Researcher: What is the target?

Modeller: It is the ribosome association toxin RatA from Anaplasma phagocytophilum, or possibly one domain of it. The site is a broad, largely hydrophobic surface formed by helices, strands and the loops between them.

Researcher: The target sequence is: MVRARRGFSKSEVLSFSAKDIFSIVLDVEKYPAFLPWCKEVVILEKHDASMFVKLVAQFMSLEGAYTSEVSFSAPTLESPGWIRAVSTDGVFNTLCSEWNFLPKNERETLVTFFVNFSFKNRMLQFAFDMASSMAISNISRAFKNRAYQLLK

The starting design, a 71-residue minibinder with two helices, is: MDEFMKEFIKQLKKVLLKMMKKVKKEIKKSKKNKKKNKILKKQYKDLKDLFIIVLGLEGVVRIFDKLEELQ

Predicted structure:
């Protein structure tokens, strides 16, 4: 039986070559320098086209870690690059994510990130669904308030 | 649609923190019931582990913001 799946995606055209963006995103050991919650990144295993990465996070008094199996393929002039991660922790039935780097030209890249997952238990799914409902409500209210301001 | 992802992450962090606080109080109340205490501690760990993953999703947003800043 397949549990309900959830997912997000974000896309943006950025003024960088696909090779440069791919390298920046893959350089996970630099993440602590610019992600405030990221305390440490440890590469546990490294292979030609994959690695196992442990990320240690800290937020206020909360500290935790997760490990990902990361696989990747560098972009070429004629093909997109990608970075795929599969979570190895136990809160999801499935969790996978992908960065995709599609060259538009030598200086511009369509960068896409997406993630798909399903939850191991109903408590976690409830938290997700409640947050989704609250986010929809807040965004709807913001649009209504802006429409009122613009039409005044 | 980036607005929904940012707002969703914000709300999910809030919901998870509230749920963790509630479960932590229940853990304290369950000290004499070892079976219930163990179940509650696992629930807390699951909520915390999801929160840490959500920080990772927030990291994706910050990576996009950083790249936009540098271009």
């Amino acid at each position: 039986m397949v549990r309900a799946r959830r997912g997000f995606s974000k896309s943006e055209v950025l003024s960088f070559s696909a090779k440069d963006i791919f390298s920046i995103v893959l350089d996970v050991e630099k993440y602590p320098a610019f992600l405030p919650w990221c305390k440490e990144v440890v590469i546990l295993e490294k292979h030609d086209a994959s690695m196992f990465v442990k990320l240690v996070a800290q937020f206020m008094s909360l500290e935790g870690a997760y490990t990902s199996e990361v696989s990747f393929s560098a972009p070429t002039l004629e093909s997109p690059g990608w970075i795929r991660a599969v979570s190895t922790d136990g809160v999801f039935n499935t969790l996978c994510s992908e960065w995709n780097f599609l060259p538009k030209n030598e200086r511009e890249t369509l960068v896409t990130f997406f993630v798909n997952f399903s939850f191991k238990n109903r408590m976690l799914q409830f938290a997700f669904d409640m947050a989704s409902s609250m986010a929809i409500s807040n965004i709807s209210r913001a649009f209504k308030n802006r429409a009122y301001q613009l039409l005044k | 649609m980036d607005e929904f992802m940012k707002e969703f992450i914000k709300q999910l962090k809030k919901v998870l923190l509230k749920m963790m606080k509630k479960v932590k109080k229940e853990i304290k109340k369950s000290k004499k019931n070892k079976k219930k205490n163990k179940i509650l501690k696992k629930q807390y760990k699951d909520l915390k582990d999801l929160f840490i993953i959500v920080l990772g999703l927030e990291g994706v947003v910050r990576i996009f913001d950083k790249l936009e800043e540098l271009q």

How does it sit on the site?

Modeller: Its first helix lies mainly against a helical stretch of the target, from Met123 to Ile139. Its second runs across the target's strands and loops, among many aromatic side chains. All the structures and binding effects here come from computation, not measurement. Each edit is compared with the parent, the best design so far.

Researcher: The first trial puts leucine in place of Gln43, in the binder's second helix. What happens?

Modeller: It ranks about the same, so the parent stays. Both side chains rest against the target's Met123. Leucine might seem the more natural partner for methionine, but the extra hydrophobicity brings no predicted benefit.

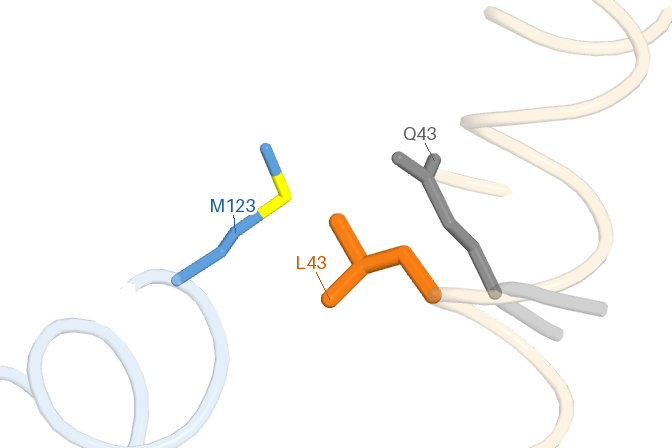
Leucine in place of Gln43 beside Met123, with the old side chain in gray, the new one in orange and the target's residues in blue. Here and below, any dashes link polar atoms that lie close in one sampled model; the discussion ignores those that don't recur across predictions.

Researcher: And leucine in place of Phe4, in the first helix?

Modeller: The ranking hardly moves, and the edit is dropped. The phenylalanine lies against the target's Phe8, Ala135, Ile136 and Ile139. Leucine loses the target's Phe8 but keeps the rest, so the aromatic pairing appears dispensable.

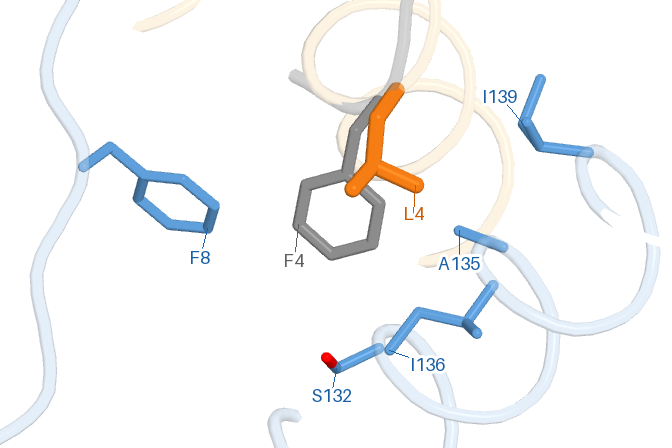
Leucine in place of Phe4, with the target's Phe8, Ala135, Ile136 and Ile139.

Researcher: What about valine in place of Glu7, one turn along?

Modeller: That is expected neither to help nor to hurt, and Glu7 stays. Valine still touches the target's Ala135 and Ile139 but gives up the glutamate's hydrogen bond to Asn138. That bond may be worth little because water can satisfy the same groups.

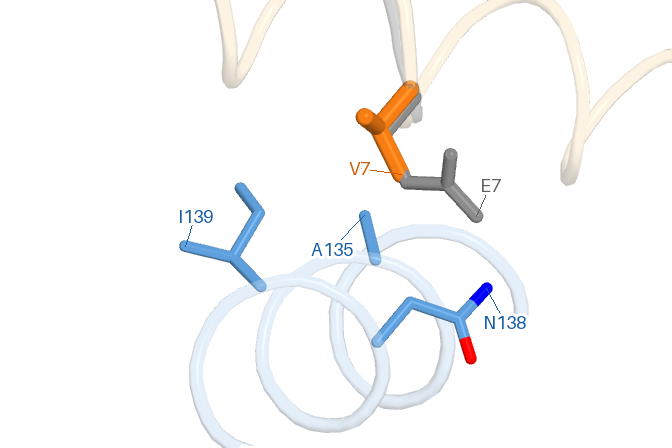
Valine in place of Glu7, near the target's Ala135, Asn138 and Ile139.

Researcher: How does alanine in place of Glu68 fare, toward the end of the second helix?

Modeller: It ranks level with the parent, which is kept. The glutamate sits close to the target's Glu12, a pairing of like charges. Alanine removes that pairing and only grazes the target's Glu12 and Leu14. Either the repulsion is mild or the lost packing offsets the relief.

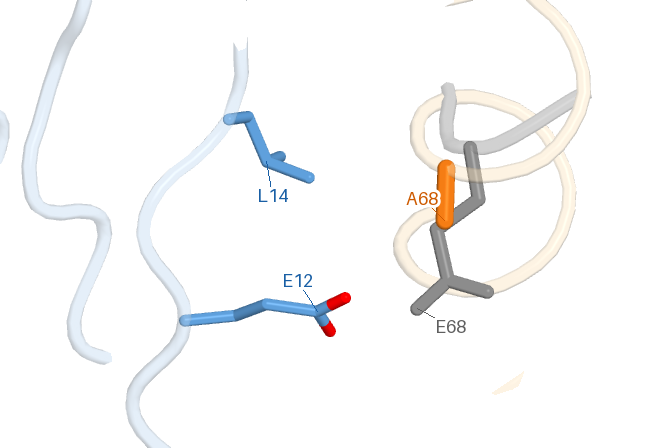
Alanine in place of Glu68, with the target's Glu12 and Leu14.

Researcher: What if the charge is reversed, with lysine in place of Glu68?

Modeller: The rank is essentially unchanged, so lysine is not adopted. It lies against the target's Glu12 and Leu14 but also comes near the target's Lys10. With both charges present on this strand, reversal seems to exchange one unfavorable neighbor for another.

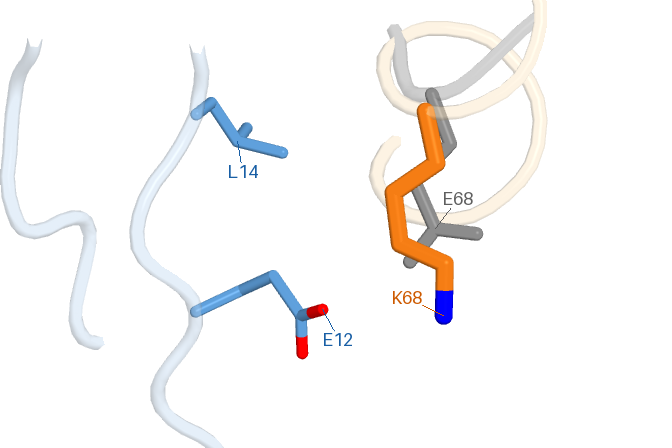
Lysine in place of Glu68, with the target's Glu12 and Leu14.

Researcher: And methionine in place of Glu68?

Modeller: No real change is predicted, and the glutamate remains. Methionine keeps contact with the target's Glu12 and carries no charge. Since small, positive and hydrophobic replacements all tie, this position probably contributes little.

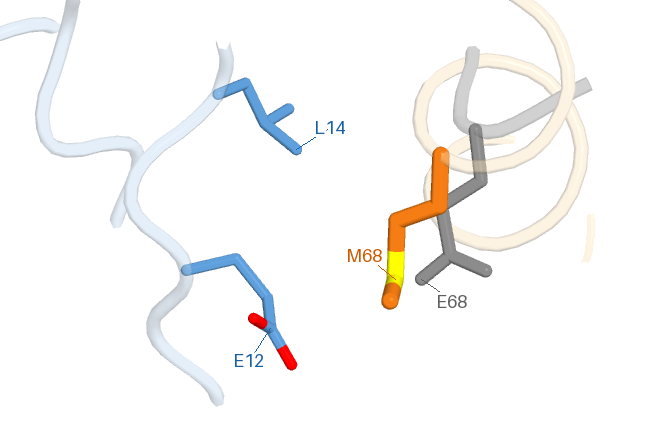
Methionine in place of Glu68, with the target's Glu12 and Leu14.

Researcher: What does serine in place of Leu55 do, midway along the second helix?

Modeller: It is expected to hurt, so Leu55 stays. The leucine nestles against the target's Trp37 and Phe59, while its backbone hydrogen-bonds to Trp37. Serine preserves that bond and some contact with the tryptophan, but no longer reaches the phenylalanine. The likely cost is the loss of hydrophobic bulk between these aromatic rings.

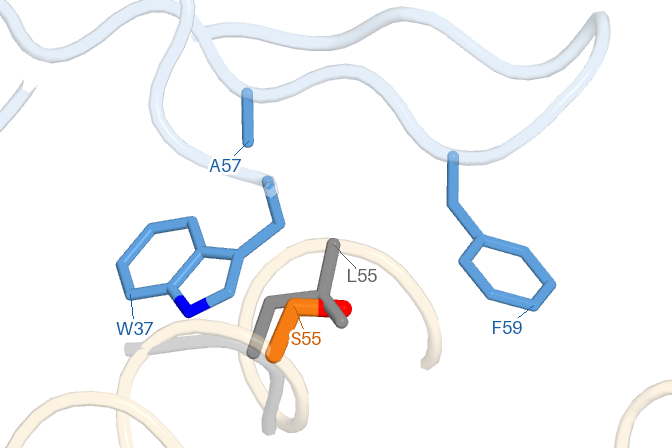
Serine in place of Leu55, with the target's Trp37, Ala57 and Phe59.

Researcher: Back in the first helix, what about lysine in place of Leu16?

Modeller: This ranks far worse and is discarded. The leucine only brushes the target's Ala127, and lysine has no lasting target contact, so direct interactions do not explain it. Elsewhere, the binder's Met20, Lys48 and Ile52 lose contacts with the target's Leu62, Glu63 and Ala57 respectively, while new ones form farther along the second helix. Perhaps Leu16 helps hold the binder's helices in position, and a charge disturbs their arrangement.

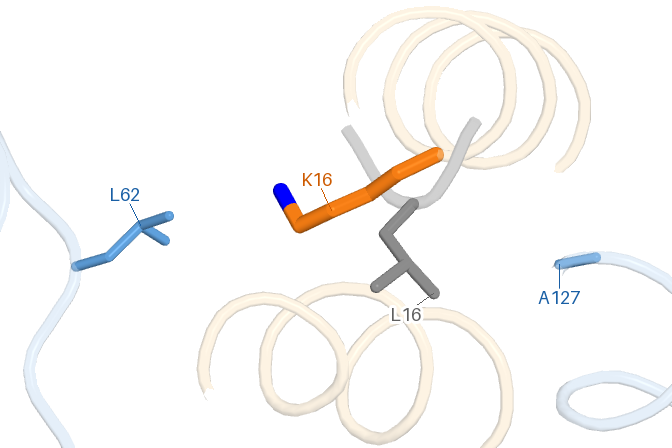
Lysine in place of Leu16, with the target's Leu62 and Ala127.

Researcher: And serine in place of Leu47, in the second helix?

Modeller: The two designs rank about equally, and the parent is retained. Leucine leans on the target's Met123, whereas serine scarcely reaches Met123 or Leu124. As with the binder's position 43, hydrophobic contact with this methionine seems to matter little.

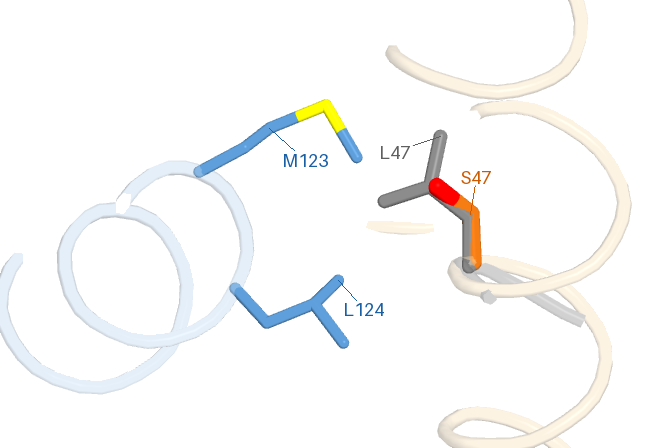
Serine in place of Leu47, near the target's Met123 and Leu124.

Researcher: Next door, how does tyrosine in place of Lys48 do?

Modeller: It ranks worse, so the lysine is kept. Lysine lies along the target's Leu62 and hydrogen-bonds to the backbone of Glu63. Tyrosine retains both interactions, packs against the target's Glu63 and Gly64, and adds a backbone hydrogen bond to that glycine. These added contacts do not account for the decline. A flexible, positive side chain may simply suit the neighborhood of a glutamate better than a rigid ring.

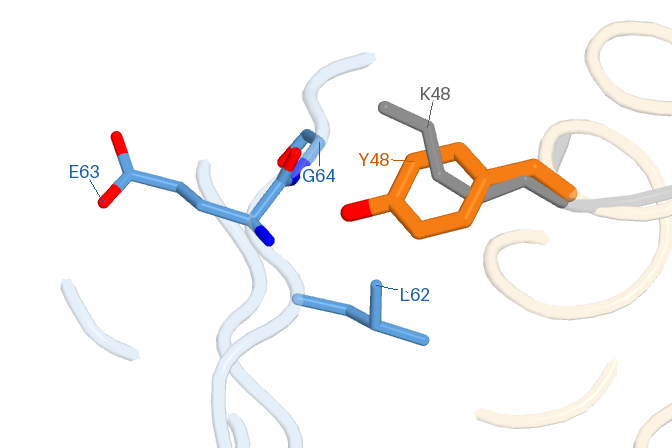
Tyrosine in place of Lys48, with the target's Leu62, Glu63 and Gly64.

Researcher: What comes of asparagine in place of Phe4?

Modeller: The ranking holds roughly steady, and Phe4 stays. Of the phenylalanine's partners on the target, asparagine keeps only Ile139. Taken with the leucine result, this suggests that the start of the first helix carries less of the interface than its packing implies.

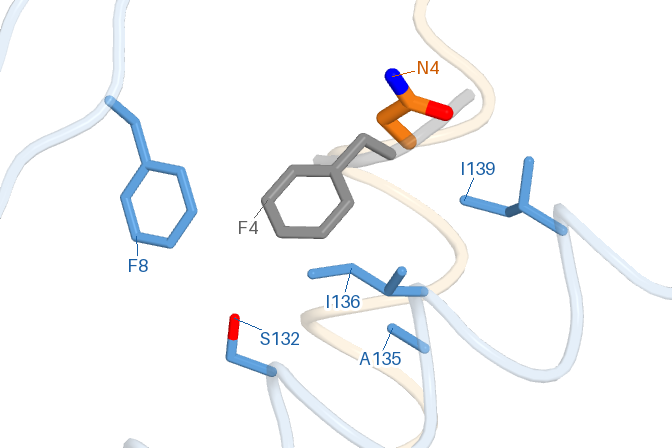
Asparagine in place of Phe4, with the target's Phe8, Ala135, Ile136 and Ile139.

Researcher: What about tryptophan in place of Phe64, in the second helix?

Modeller: That is expected to help, and this design becomes the parent. Phenylalanine sits against the target's Lys10, Glu12, Trp99, Val111 and Phe113. Tryptophan keeps them all, extends to Ser11 and Thr112, and hydrogen-bonds to Glu12. Its larger ring system and NH donor plausibly suit a hydrophobic strand surface with a polar rim. Elsewhere, the binder's Glu68 gains a salt bridge to the target's Lys10, and the binder's Leu55 loses its backbone hydrogen bond, so the effect may not be wholly local.

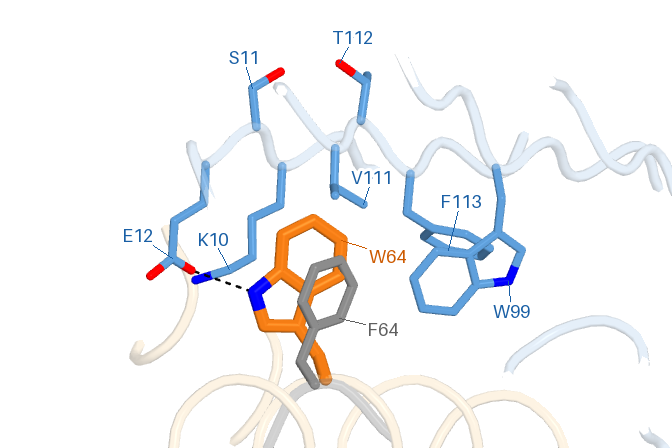
Tryptophan in place of Phe64, among the target's Lys10, Ser11, Glu12, Trp99, Val111, Thr112 and Phe113.

Researcher: On that parent, what does phenylalanine in place of Leu50 do, earlier in the same helix?

Modeller: It ranks better and is carried forward alongside Trp64. Leucine contacts the target's Phe92, Phe119 and Leu124. Phenylalanine holds on to these and also reaches Phe117. The likely reason for the gain is that a larger, flat side chain fills this aromatic pocket more completely.

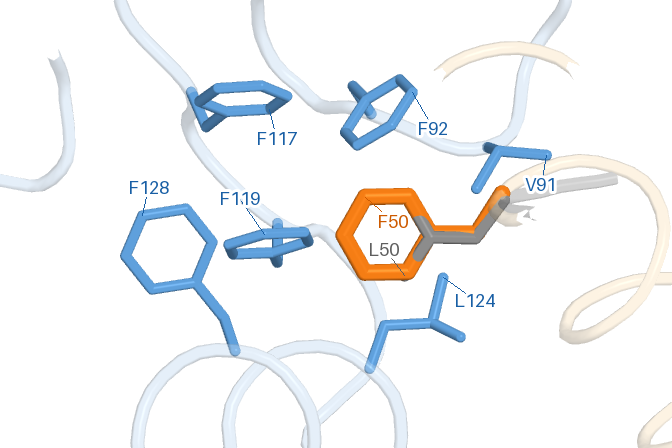
Phenylalanine in place of Leu50, with the target's Phe92, Phe117, Phe119 and Leu124.

Researcher: And serine in place of Gln71, the binder's C-terminal residue?

Modeller: Little separates it from the parent in rank, so Gln71 remains. Serine keeps the hydrogen bonds to the target's Ser15, including its backbone, and still touches Phe16. The glutamine's additional packing on the target's Leu14 and Ser15 appears unnecessary.

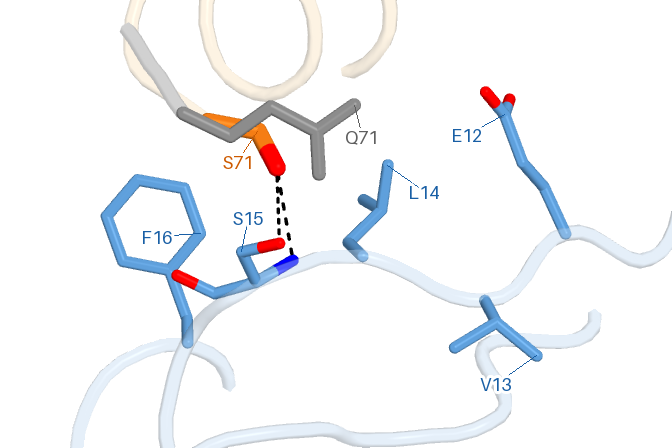
Serine in place of Gln71, beside the target's Leu14, Ser15 and Phe16.

Researcher: How about glutamine in place of Glu58, in the second helix?

Modeller: The predicted effect is negligible, and the parent stands. Glutamate only skims the target's Trp37, and glutamine makes no consistent contact. The negative charge does not seem to be needed.

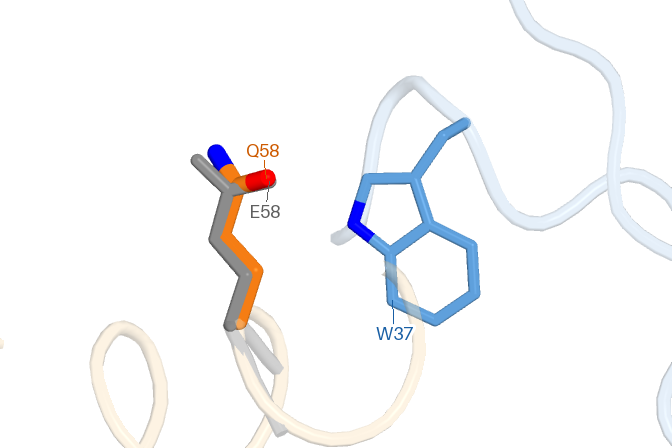
Glutamine in place of Glu58, near the target's Trp37.

Researcher: And phenylalanine in place of Glu58?

Modeller: It is expected to hurt badly, so Glu58 is kept. The ring does settle against the target's Trp37, but other contacts disappear: binder Phe4 with target Phe8, binder Leu12 with target Ala127, and binder Phe50 with target Phe117. Since glutamine is tolerated, bulk or hydrophobicity is a likelier cause than lost charge. The ring may shift the binder away from its fit elsewhere.

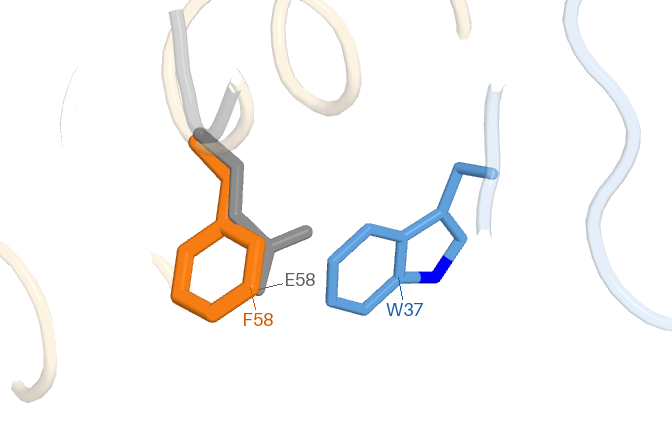
Phenylalanine in place of Glu58, near the target's Trp37.

Researcher: What happens with valine in place of Ile53, in the same helix?

Modeller: It ranks much like the parent and is not taken up. Valine meets the same target residues as isoleucine, namely Tyr66, Phe92 and Leu95. Both are branched and hydrophobic, and the missing carbon apparently matters little.

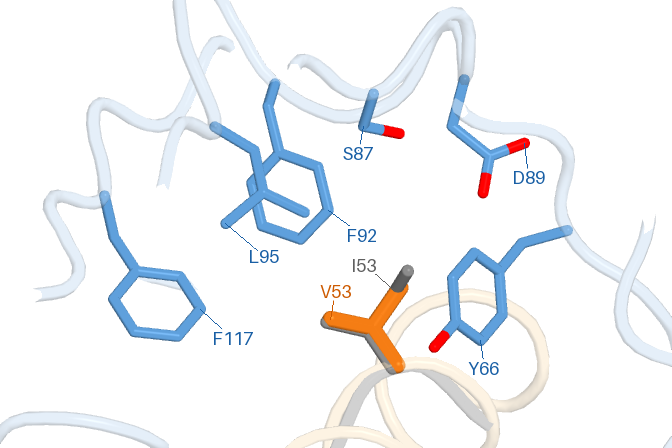
Valine in place of Ile53, with the target's Tyr66, Phe92 and Leu95.

Researcher: And aspartate in place of Gln43?

Modeller: The ranking stays about where it is, as does the parent. Aspartate touches the target's Met123, just as glutamine and leucine do. This position seems indifferent to the chemistries tried.

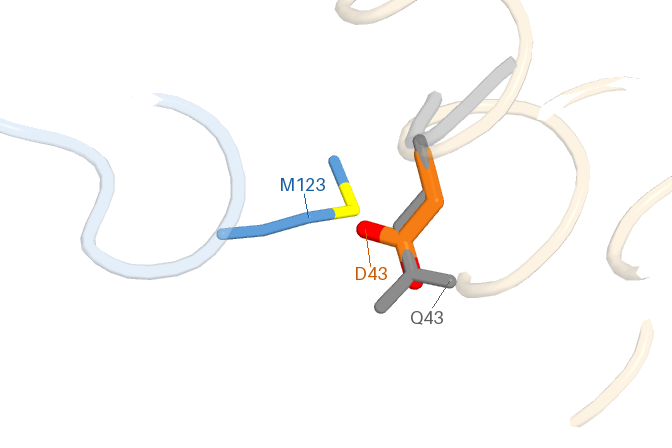
Aspartate in place of Gln43, beside the target's Met123.

Researcher: Which design is best overall?

Modeller: The one with tryptophan in place of Phe64 and phenylalanine in place of Leu50. It ranks far better than the start, and its interface is predicted with confidence. Its sequence is: MDEFMKEFIKQLKKVLLKMMKKVKKEIKKSKKNKKKNKILKKQYKDLKDFFIIVLGLEGVVRIWDKLEELQ

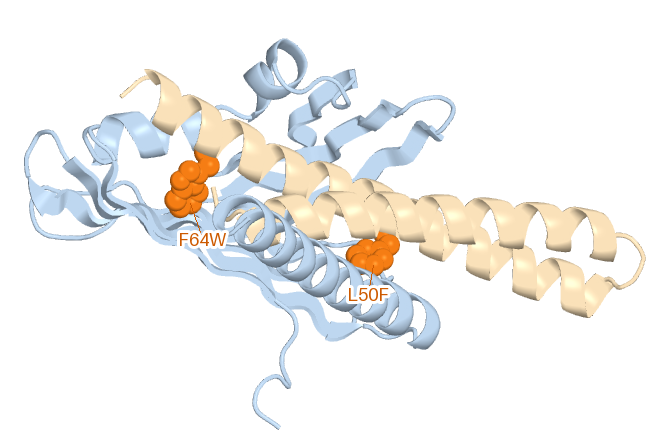
The whole final complex, with the target in pale blue, the binder in pale orange and the side chains that differ from the start as orange spheres.

Researcher: So what does this target want from a binder?

Modeller: The predictions favor large hydrophobic side chains at particular points on the binder's second helix. Position 50 prefers phenylalanine, reaching into the pocket of the target's Phe92, Phe117 and Phe119. Position 64 prefers tryptophan, which covers the target's strands and can hydrogen-bond to Glu12. Position 55 favors leucine against the target's Trp37 and Phe59, while either isoleucine or valine serves at 53. The binder's Leu16 and Lys48 are also worth keeping, the leucine possibly for structural reasons.

Binder positions 4, 7, 43, 47, 68 and 71 tolerate the replacements tried, one at a time. The predictions argue against lysine at 16, serine at 55, tyrosine at 48 and phenylalanine at 58, where a polar side chain does better. Aromatic bulk is favored where the target appears to have room for it, and added contact alone is no guarantee of a better rank.